A binder for this site on a DUF2288 domain-containing protein from Gammaproteobacteria has to cover hydrophobic side chains that lie among charged and polar groups. Burying the former is favorable, but stripping water from the latter is costly unless they find new partners. The starting design, a 71-residue minibinder, meets this mixed surface with two helices.

Target sequence: MNEATERDPQIIRQKLNHDTAKIAWSALHEHQQQQSVITVSVDLDLIDVACEFTLDNHEQVKAWLEHAKIEKVSDDQAQAWLAVERELWAVVVAPWILVQEPKPGMN

Starting binder sequence: SGLSPRDEMYEDYIRRREAVKQPPSAELFDAFYVQAMLHVRRNAGAFAGMSPAELDRVYRRYALEYMREFQ

In silico complex, binder last:
């Protein structure tokens, strides 16, 4: 497999989707203190965001930050998630831990 | 600082993303420790019955492996 295939956005998205898991916020909470946890707006696709982080699309990341579509998890948010024992979708693009609240639905 | 909070976040994003590309780094290890936890969540049956101490050792072993693969 060559280097061009490894940078293919579809291949990267497939790997990121495979690497994504649902996990309790309590398991991630100590990493919030390192300011490494970024919450992703429910308006965005978590895997699309992780893919752009992987590809170092700095302009897209900057735009999302400017429009508050992604942001570091605040102390207030962290405590709220602990209080309700929130589970989150999570995927890692080092050093970042990207999380998203499950979308409202039947489950 | 003279930067807005969002500009400070962007500068931090750039700095820390570039920093992890030159291992070793504690920040890289911490991220891959979480990746190991996600792996265990996806494969819970394979790790069933492990104590917290046993899981911590698993997470650390996988994190080191991920760091080697990263560069």
């Amino acid at each position: 497999m060559n280097e061009a295939t490894e940078r293919d956005p579809q291949i990267i998205r497939q790997k990121l989707n495979h690497d994504t898991a649902k996990i309790a916020w309590s398991a991630l909470h100590e990493h919030q203190q390192q300011q490494s946890v970024i919450t992703v707006s429910v308006d965005l696709d978590l895997i699309d965001v992780a893919c752009e982080f992987t590809l170092d699309n700095h302009e897209q990341v900057k735009a999302w930050l400017e429009h508050a579509k992604i942001e570091k998890v605040s102390d207030d948010q962290a405590q709220a998630w602990l209080a309700v024992e929130r589970e989150l979708w999570a995927v890692v693009v080092a050093p970042w831990i990207l999380v998203q609240e499950p979308k409202p639905g039947m489950n | 600082s003279g930067l807005s909070p969002r500009d400070e976040m962007y500068e931090d994003y750039i700095r820390r993303r570039e920093a992890v590309k030159q291992p070793p780094s504690a920040e890289l290890f911490d991220a891959f420790y979480v990746q190991a936890m996600l792996h265990v969540r996806r494969n819970a049956g394979a790790f069933a019955g492990m104590s917290p101490a046993e899981l911590d050792r698993v997470y650390r072993r996988y994190a080191l492996e991920y760091m080697r693969e990263f560069q």

Structures and outcomes here are computed, not measured, with each effect resting on a model's rating of the predicted interface. Each mutant is built on the baseline, the best design so far, and compared with it. Swaps always refer to binder residues.

## Mutant 1: E27V and R42A

Following E27V and R42A, the target is predicted to be bound less well than by the baseline. Binder R42 rests against target H18, D19 and A21 and hydrogen-bonds to the backbone there, whereas alanine only grazes this stretch. Position 27 is marginal with either side chain. Losing the arginine is the likelier cause, though the paired swaps cannot be separated.

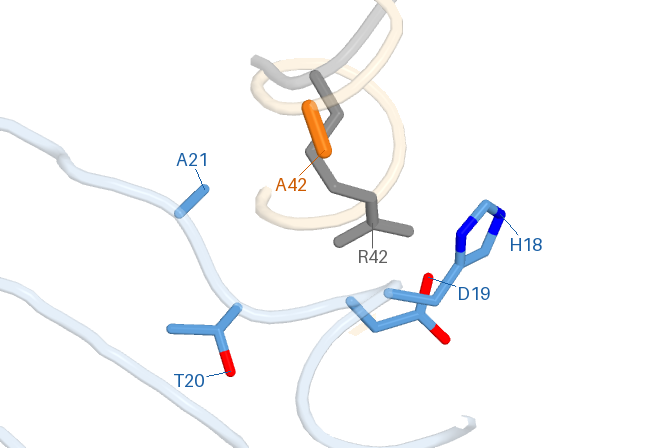
R42A beside target H18, D19, T20 and A21, with the old side chain gray, the new one orange and target residues blue. These views use one predicted model apiece and draw its polar contacts as dashes; a bond that most other predictions lack is treated as absent in the text.

## Mutant 2: R16M and L38V

Predicted binding after R16M and L38V is far worse than the baseline's. Methionine keeps binder R16's contact with target W96 but cannot make its hydrogen bonds to target Q34, Q35 and S36. Binder L38 sits among target A21, I23, A90 and V91, and the shorter valine no longer reaches the last two. Either change could be costly.

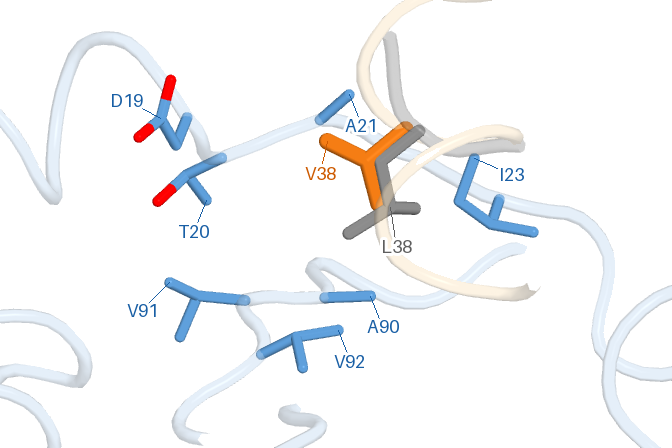
L38V with target D19, T20, A21, I23, A90, V91 and V92.

## Mutant 3: R41A

R41A brings essentially no change in predicted affinity, and the baseline stays. The binder gives up a salt bridge to target E87, a hydrogen bond to the K22 backbone and contact with I23. Binder M37 now meets target I23 and A27, which may compensate. Exposed salt bridges also often contribute little, since water solvates the separated charges well.

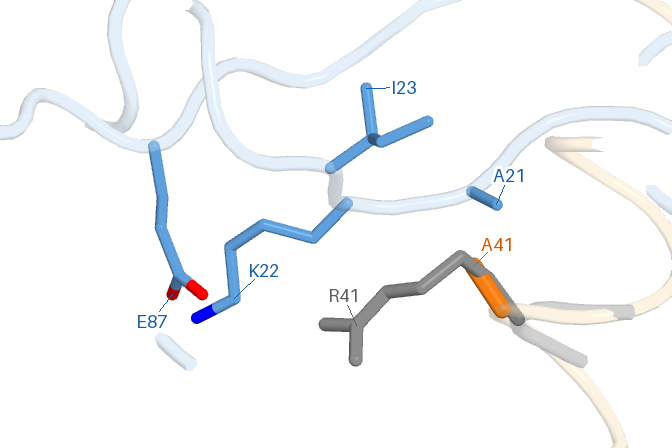
R41A with target A21, K22, I23 and E87.

## Mutant 4: D12I

With D12I, the target is expected to be bound about as well as before. Binder D12 forms a salt bridge with target K72, while isoleucine merely brushes target W96. This ion pair also seems dispensable, but the swap offers no advantage and is not kept.

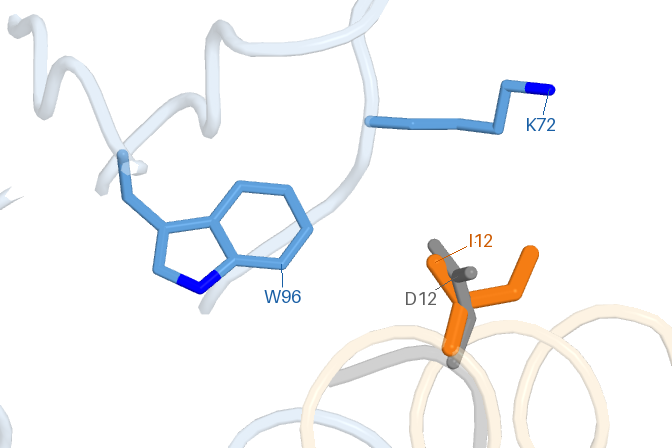
D12I with target K72 and W96.

## Mutant 5: Y10R and A31R

Modelled binding after Y10R and A31R is worse than the baseline's. On the binder's first helix, Y10 lies against target H58, K62 and L65. Arginine retains only K62, placing like charges together. On the second helix, R31 adds hydrogen bonds to target Q33, S36 and the P95 backbone but loses alanine's contact with A94. Extra hydrogen bonds evidently do not guarantee a better interface.

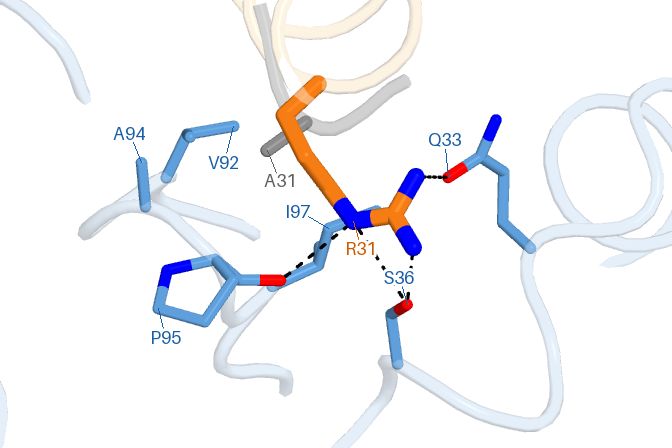
A31R with target Q33, S36, V92, A94, P95 and I97.

## Mutant 6: R16H and F32Y

The R16H and F32Y mutant shows a loss in predicted affinity. Histidine lies against target P95 and W96 but lacks arginine's reach, and the hydrogen bonds to target Q34, Q35 and S36 disappear. Tyrosine at binder position 32 meets target A94 just as phenylalanine does. The contacts point toward position 16 without proving it responsible.

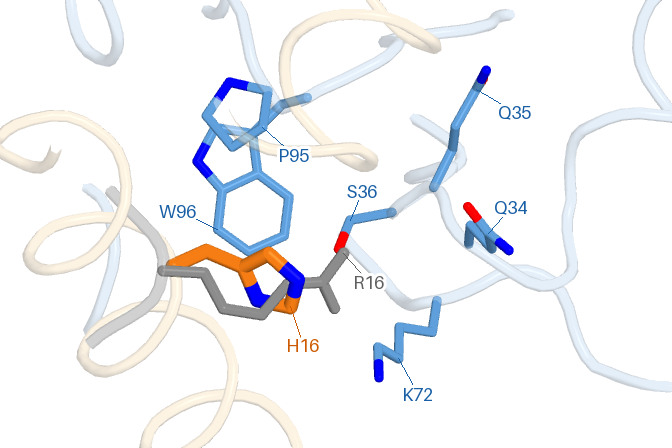
R16H with target Q34, Q35, S36, K72, P95 and W96.

## Mutant 7: Y13F and L38E

Following Y13F and L38E, the target is predicted to be bound far less well. The mutant cannot be placed reliably, so its contacts are unknown. In the baseline, binder Y13 nestles among target F53, H58, V61 and W96 and hydrogen-bonds to H58. Phenylalanine lacks the hydroxyl for that bond, while glutamate would bring a charge into the nonpolar surroundings of binder L38, probably the harsher change.

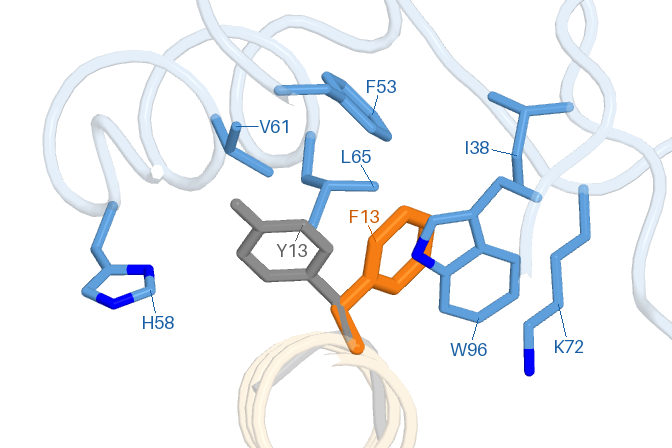
Y13F with target I38, F53, H58, V61, L65, K72 and W96.

## Mutant 8: R17L and Q35E

Computed binding after R17L and Q35E falls far below the baseline's. Binder R17 forms a salt bridge with target D56 and hydrogen-bonds to the backbone of T54 and A94. Leucine replaces all this with nonpolar contact to target H58. Binder E35 still touches target V92 but brings negative charge near D19. Both swaps plausibly suit these acidic neighbors poorly.

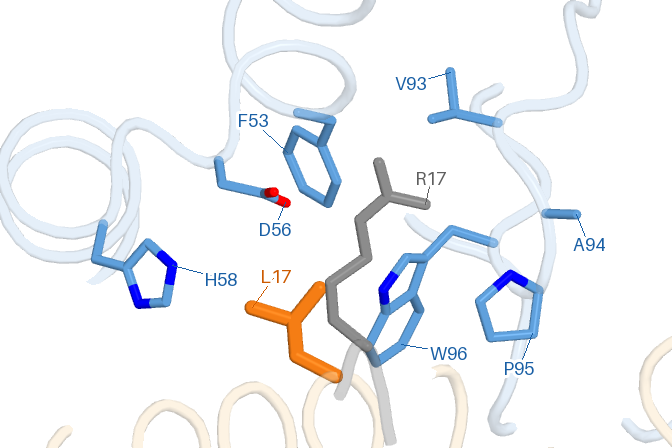
R17L with target F53, D56, H58, V93, A94, P95 and W96.

## Mutant 9: P23E and E27Y

P23E with E27Y gives a gain in predicted affinity, and this mutant becomes the baseline. Tyrosine settles against target P95, which glutamate only skims, and binder D30 gains a hydrogen bond to target H31. Position 23, in a binder loop, makes no lasting target contact with either side chain. This comparison alone cannot assign the credit.

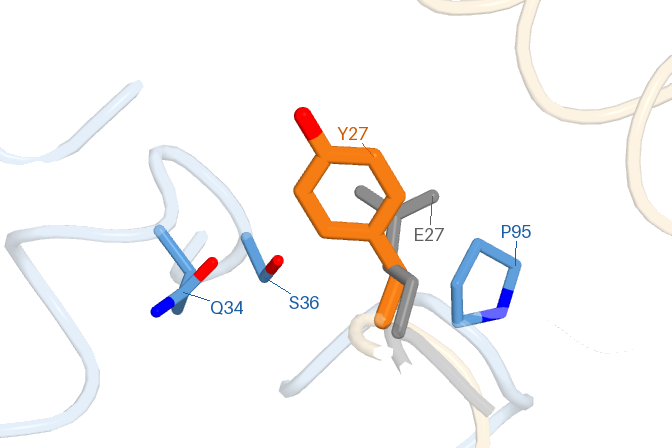
E27Y with target Q34, S36 and P95.

## Mutant 10: Y13F

With Y13F alone, the target is expected to be bound less well than by the new baseline. Phenylalanine keeps the contacts with target F53, H58, V61 and W96. The hydroxyl appears to matter, but its hydrogen bond to H58 is already absent from this baseline's model, so the contacts do not explain why. The milder loss suggests that L38E contributes in mutant 7, although the baselines differ.

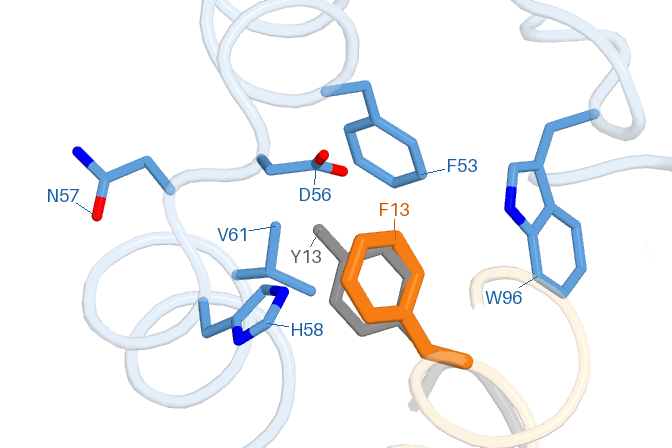
Y13F with target F53, D56, N57, H58, V61 and W96.

## Mutant 11: M9I and Q35D

Predicted binding after M9I and Q35D is far worse than the baseline's. The long, flexible binder M9 reaches target I38, L65, K72 and W96, but branched isoleucine misses I38 and W96. Aspartate at binder position 35 keeps the contact with target V92, an unpromising neighbor for a charge. An acid here again accompanies a large loss, though never as the sole swap.

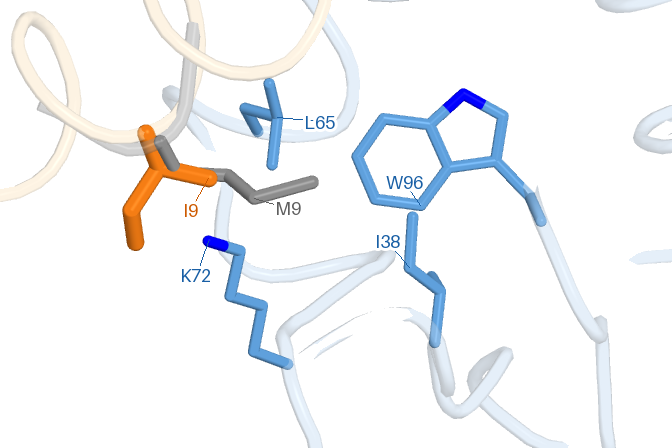
M9I with target I38, L65, K72 and W96.

## Mutant 12: A26P

A26P leaves predicted affinity about where it was and is not carried forward. Neither side chain holds a steady contact with the target. Proline often disrupts helices, but this position is near the start of the binder's second helix, where its constrained backbone is probably easier to accommodate.

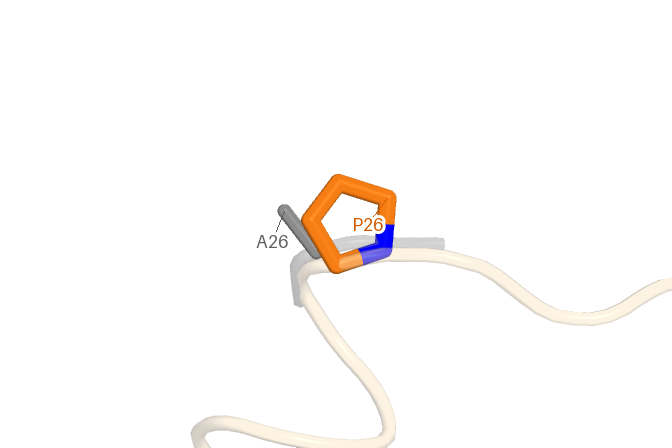
A26P, with no target residue close enough to be drawn.

## Mutant 13: R16K

Following R16K, the target is predicted to be bound about as well, so arginine stays. Lysine retains contact with target W96 but loses the hydrogen bonds to target Q34, Q35 and S36. Those bonds therefore seem unnecessary and cannot by themselves explain mutants 2 and 6. A long, positively charged side chain may be what counts, or the accompanying swaps may cause those losses.

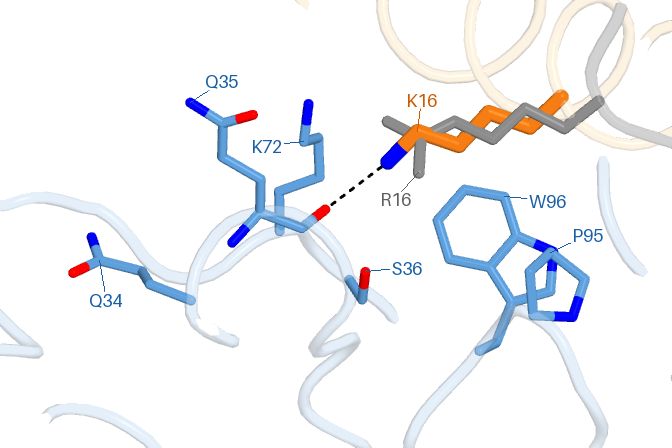
R16K with target Q34, Q35, S36, K72, P95 and W96.

## Mutant 14: Y10K and L38Y

Modelled binding after Y10K and L38Y is far worse, and no trustworthy arrangement of the complex emerges. Lysine would remove the ring that covers target H58, K62 and L65 and put a like charge near K62. Tyrosine may be too bulky for leucine's place among target A21, I23, A90 and V91. Both explanations are inferred from the baseline structure.

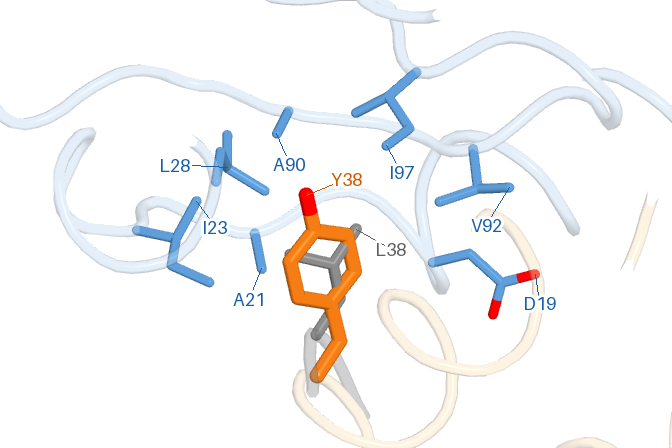
L38Y with target D19, A21, I23, L28, A90, V92 and I97.

## Mutant 15: Q35H

Q35H produces no appreciable change in predicted affinity and is not kept. Histidine preserves the binder's contact with target V92 and adds one with D19. The position thus accepts another polar, largely uncharged side chain, consistent with negative charge being a liability in mutants 8 and 11.

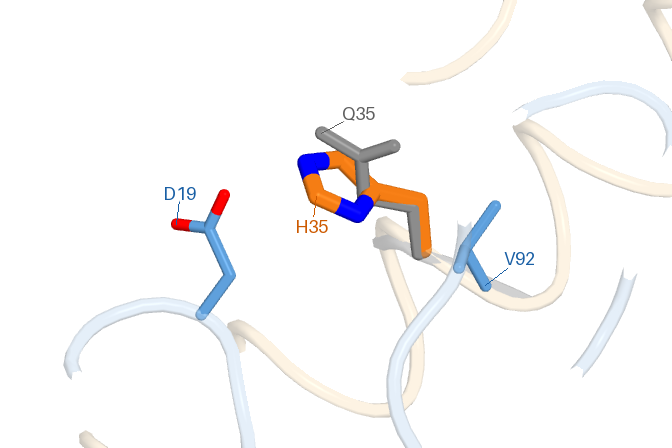
Q35H with target D19 and V92.

## Mutant 16: Y27E

With Y27E, the target is predicted to be bound better, and the mutant becomes the baseline. The restored glutamate still rests on target P95, while binder D30 loses its hold on target H31, so the contacts offer no clear reason. Only P23E now separates this design from the start, which assigns the earlier gain to the loop swap rather than the tyrosine.

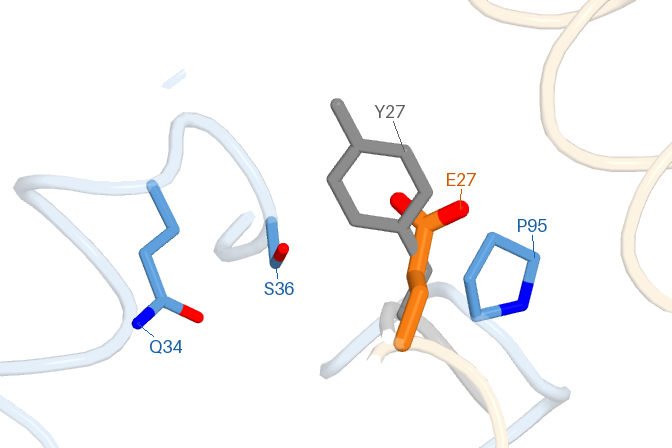
Y27E with target Q34, S36 and P95.

## Mutant 17: D12Y and R16Y

Computed binding after D12Y and R16Y is far worse than the baseline's. Both tyrosines touch target W96, with binder Y12 also meeting target Q35 and binder Y16 meeting target P95. The salt bridge to target K72 and the arginine's hydrogen bonds vanish. Since each is dispensable separately, the cause may be their joint loss, crowding by the rings, or the missing positive charge at position 16.

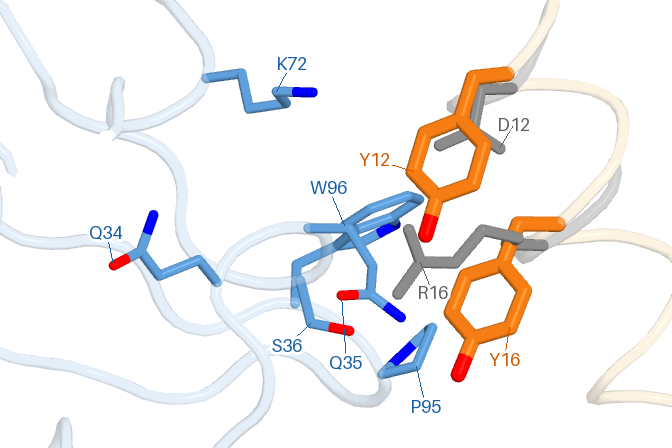
R16Y and D12Y with target Q34, Q35, S36, K72, P95 and W96.

## The resulting design

The best design overall is mutant 16, which carries only P23E and is predicted to bind far better than the start. Because binder E23 has no steady target contact, its effect is presumably indirect, perhaps through the shape or flexibility of the loop between the helices.

Final binder sequence: SGLSPRDEMYEDYIRRREAVKQEPSAELFDAFYVQAMLHVRRNAGAFAGMSPAELDRVYRRYALEYMREFQ

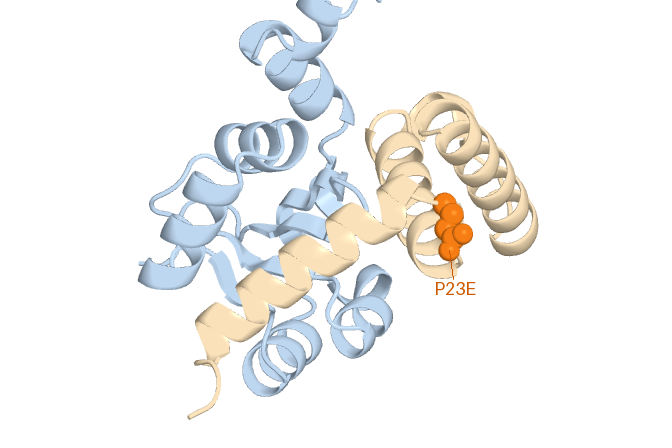
The final complex, with the target pale blue, the binder pale orange and the side chain that differs from the start as orange spheres.

## What this target wants from a binder

On the binder's first helix, the predictions favor flexible, nonpolar M9 reaching toward target I38 and L65, aromatic Y10 over H58, K62 and L65, and Y13 against F53, V61 and W96, with its hydroxyl intact. They also favor arginine or lysine at binder position 16, beside target W96, and arginine at 17, facing target D56.

On the second helix, they favor leucine at 38 for the hydrophobic patch around target I23 and A90, glutamine or histidine at 35, and arginine at 42 along the target backbone. Glutamate is preferred to proline at loop position 23 and to tyrosine at 27. The salt bridges from binder D12 and R41 appear individually optional.

The predictions disfavor positive charge at binder position 10, acids at 35, uncharged replacements at 16 and 17, and a smaller, bulkier or charged side chain at 38. These warnings all come from paired swaps, so they are less certain than the lessons of single ones.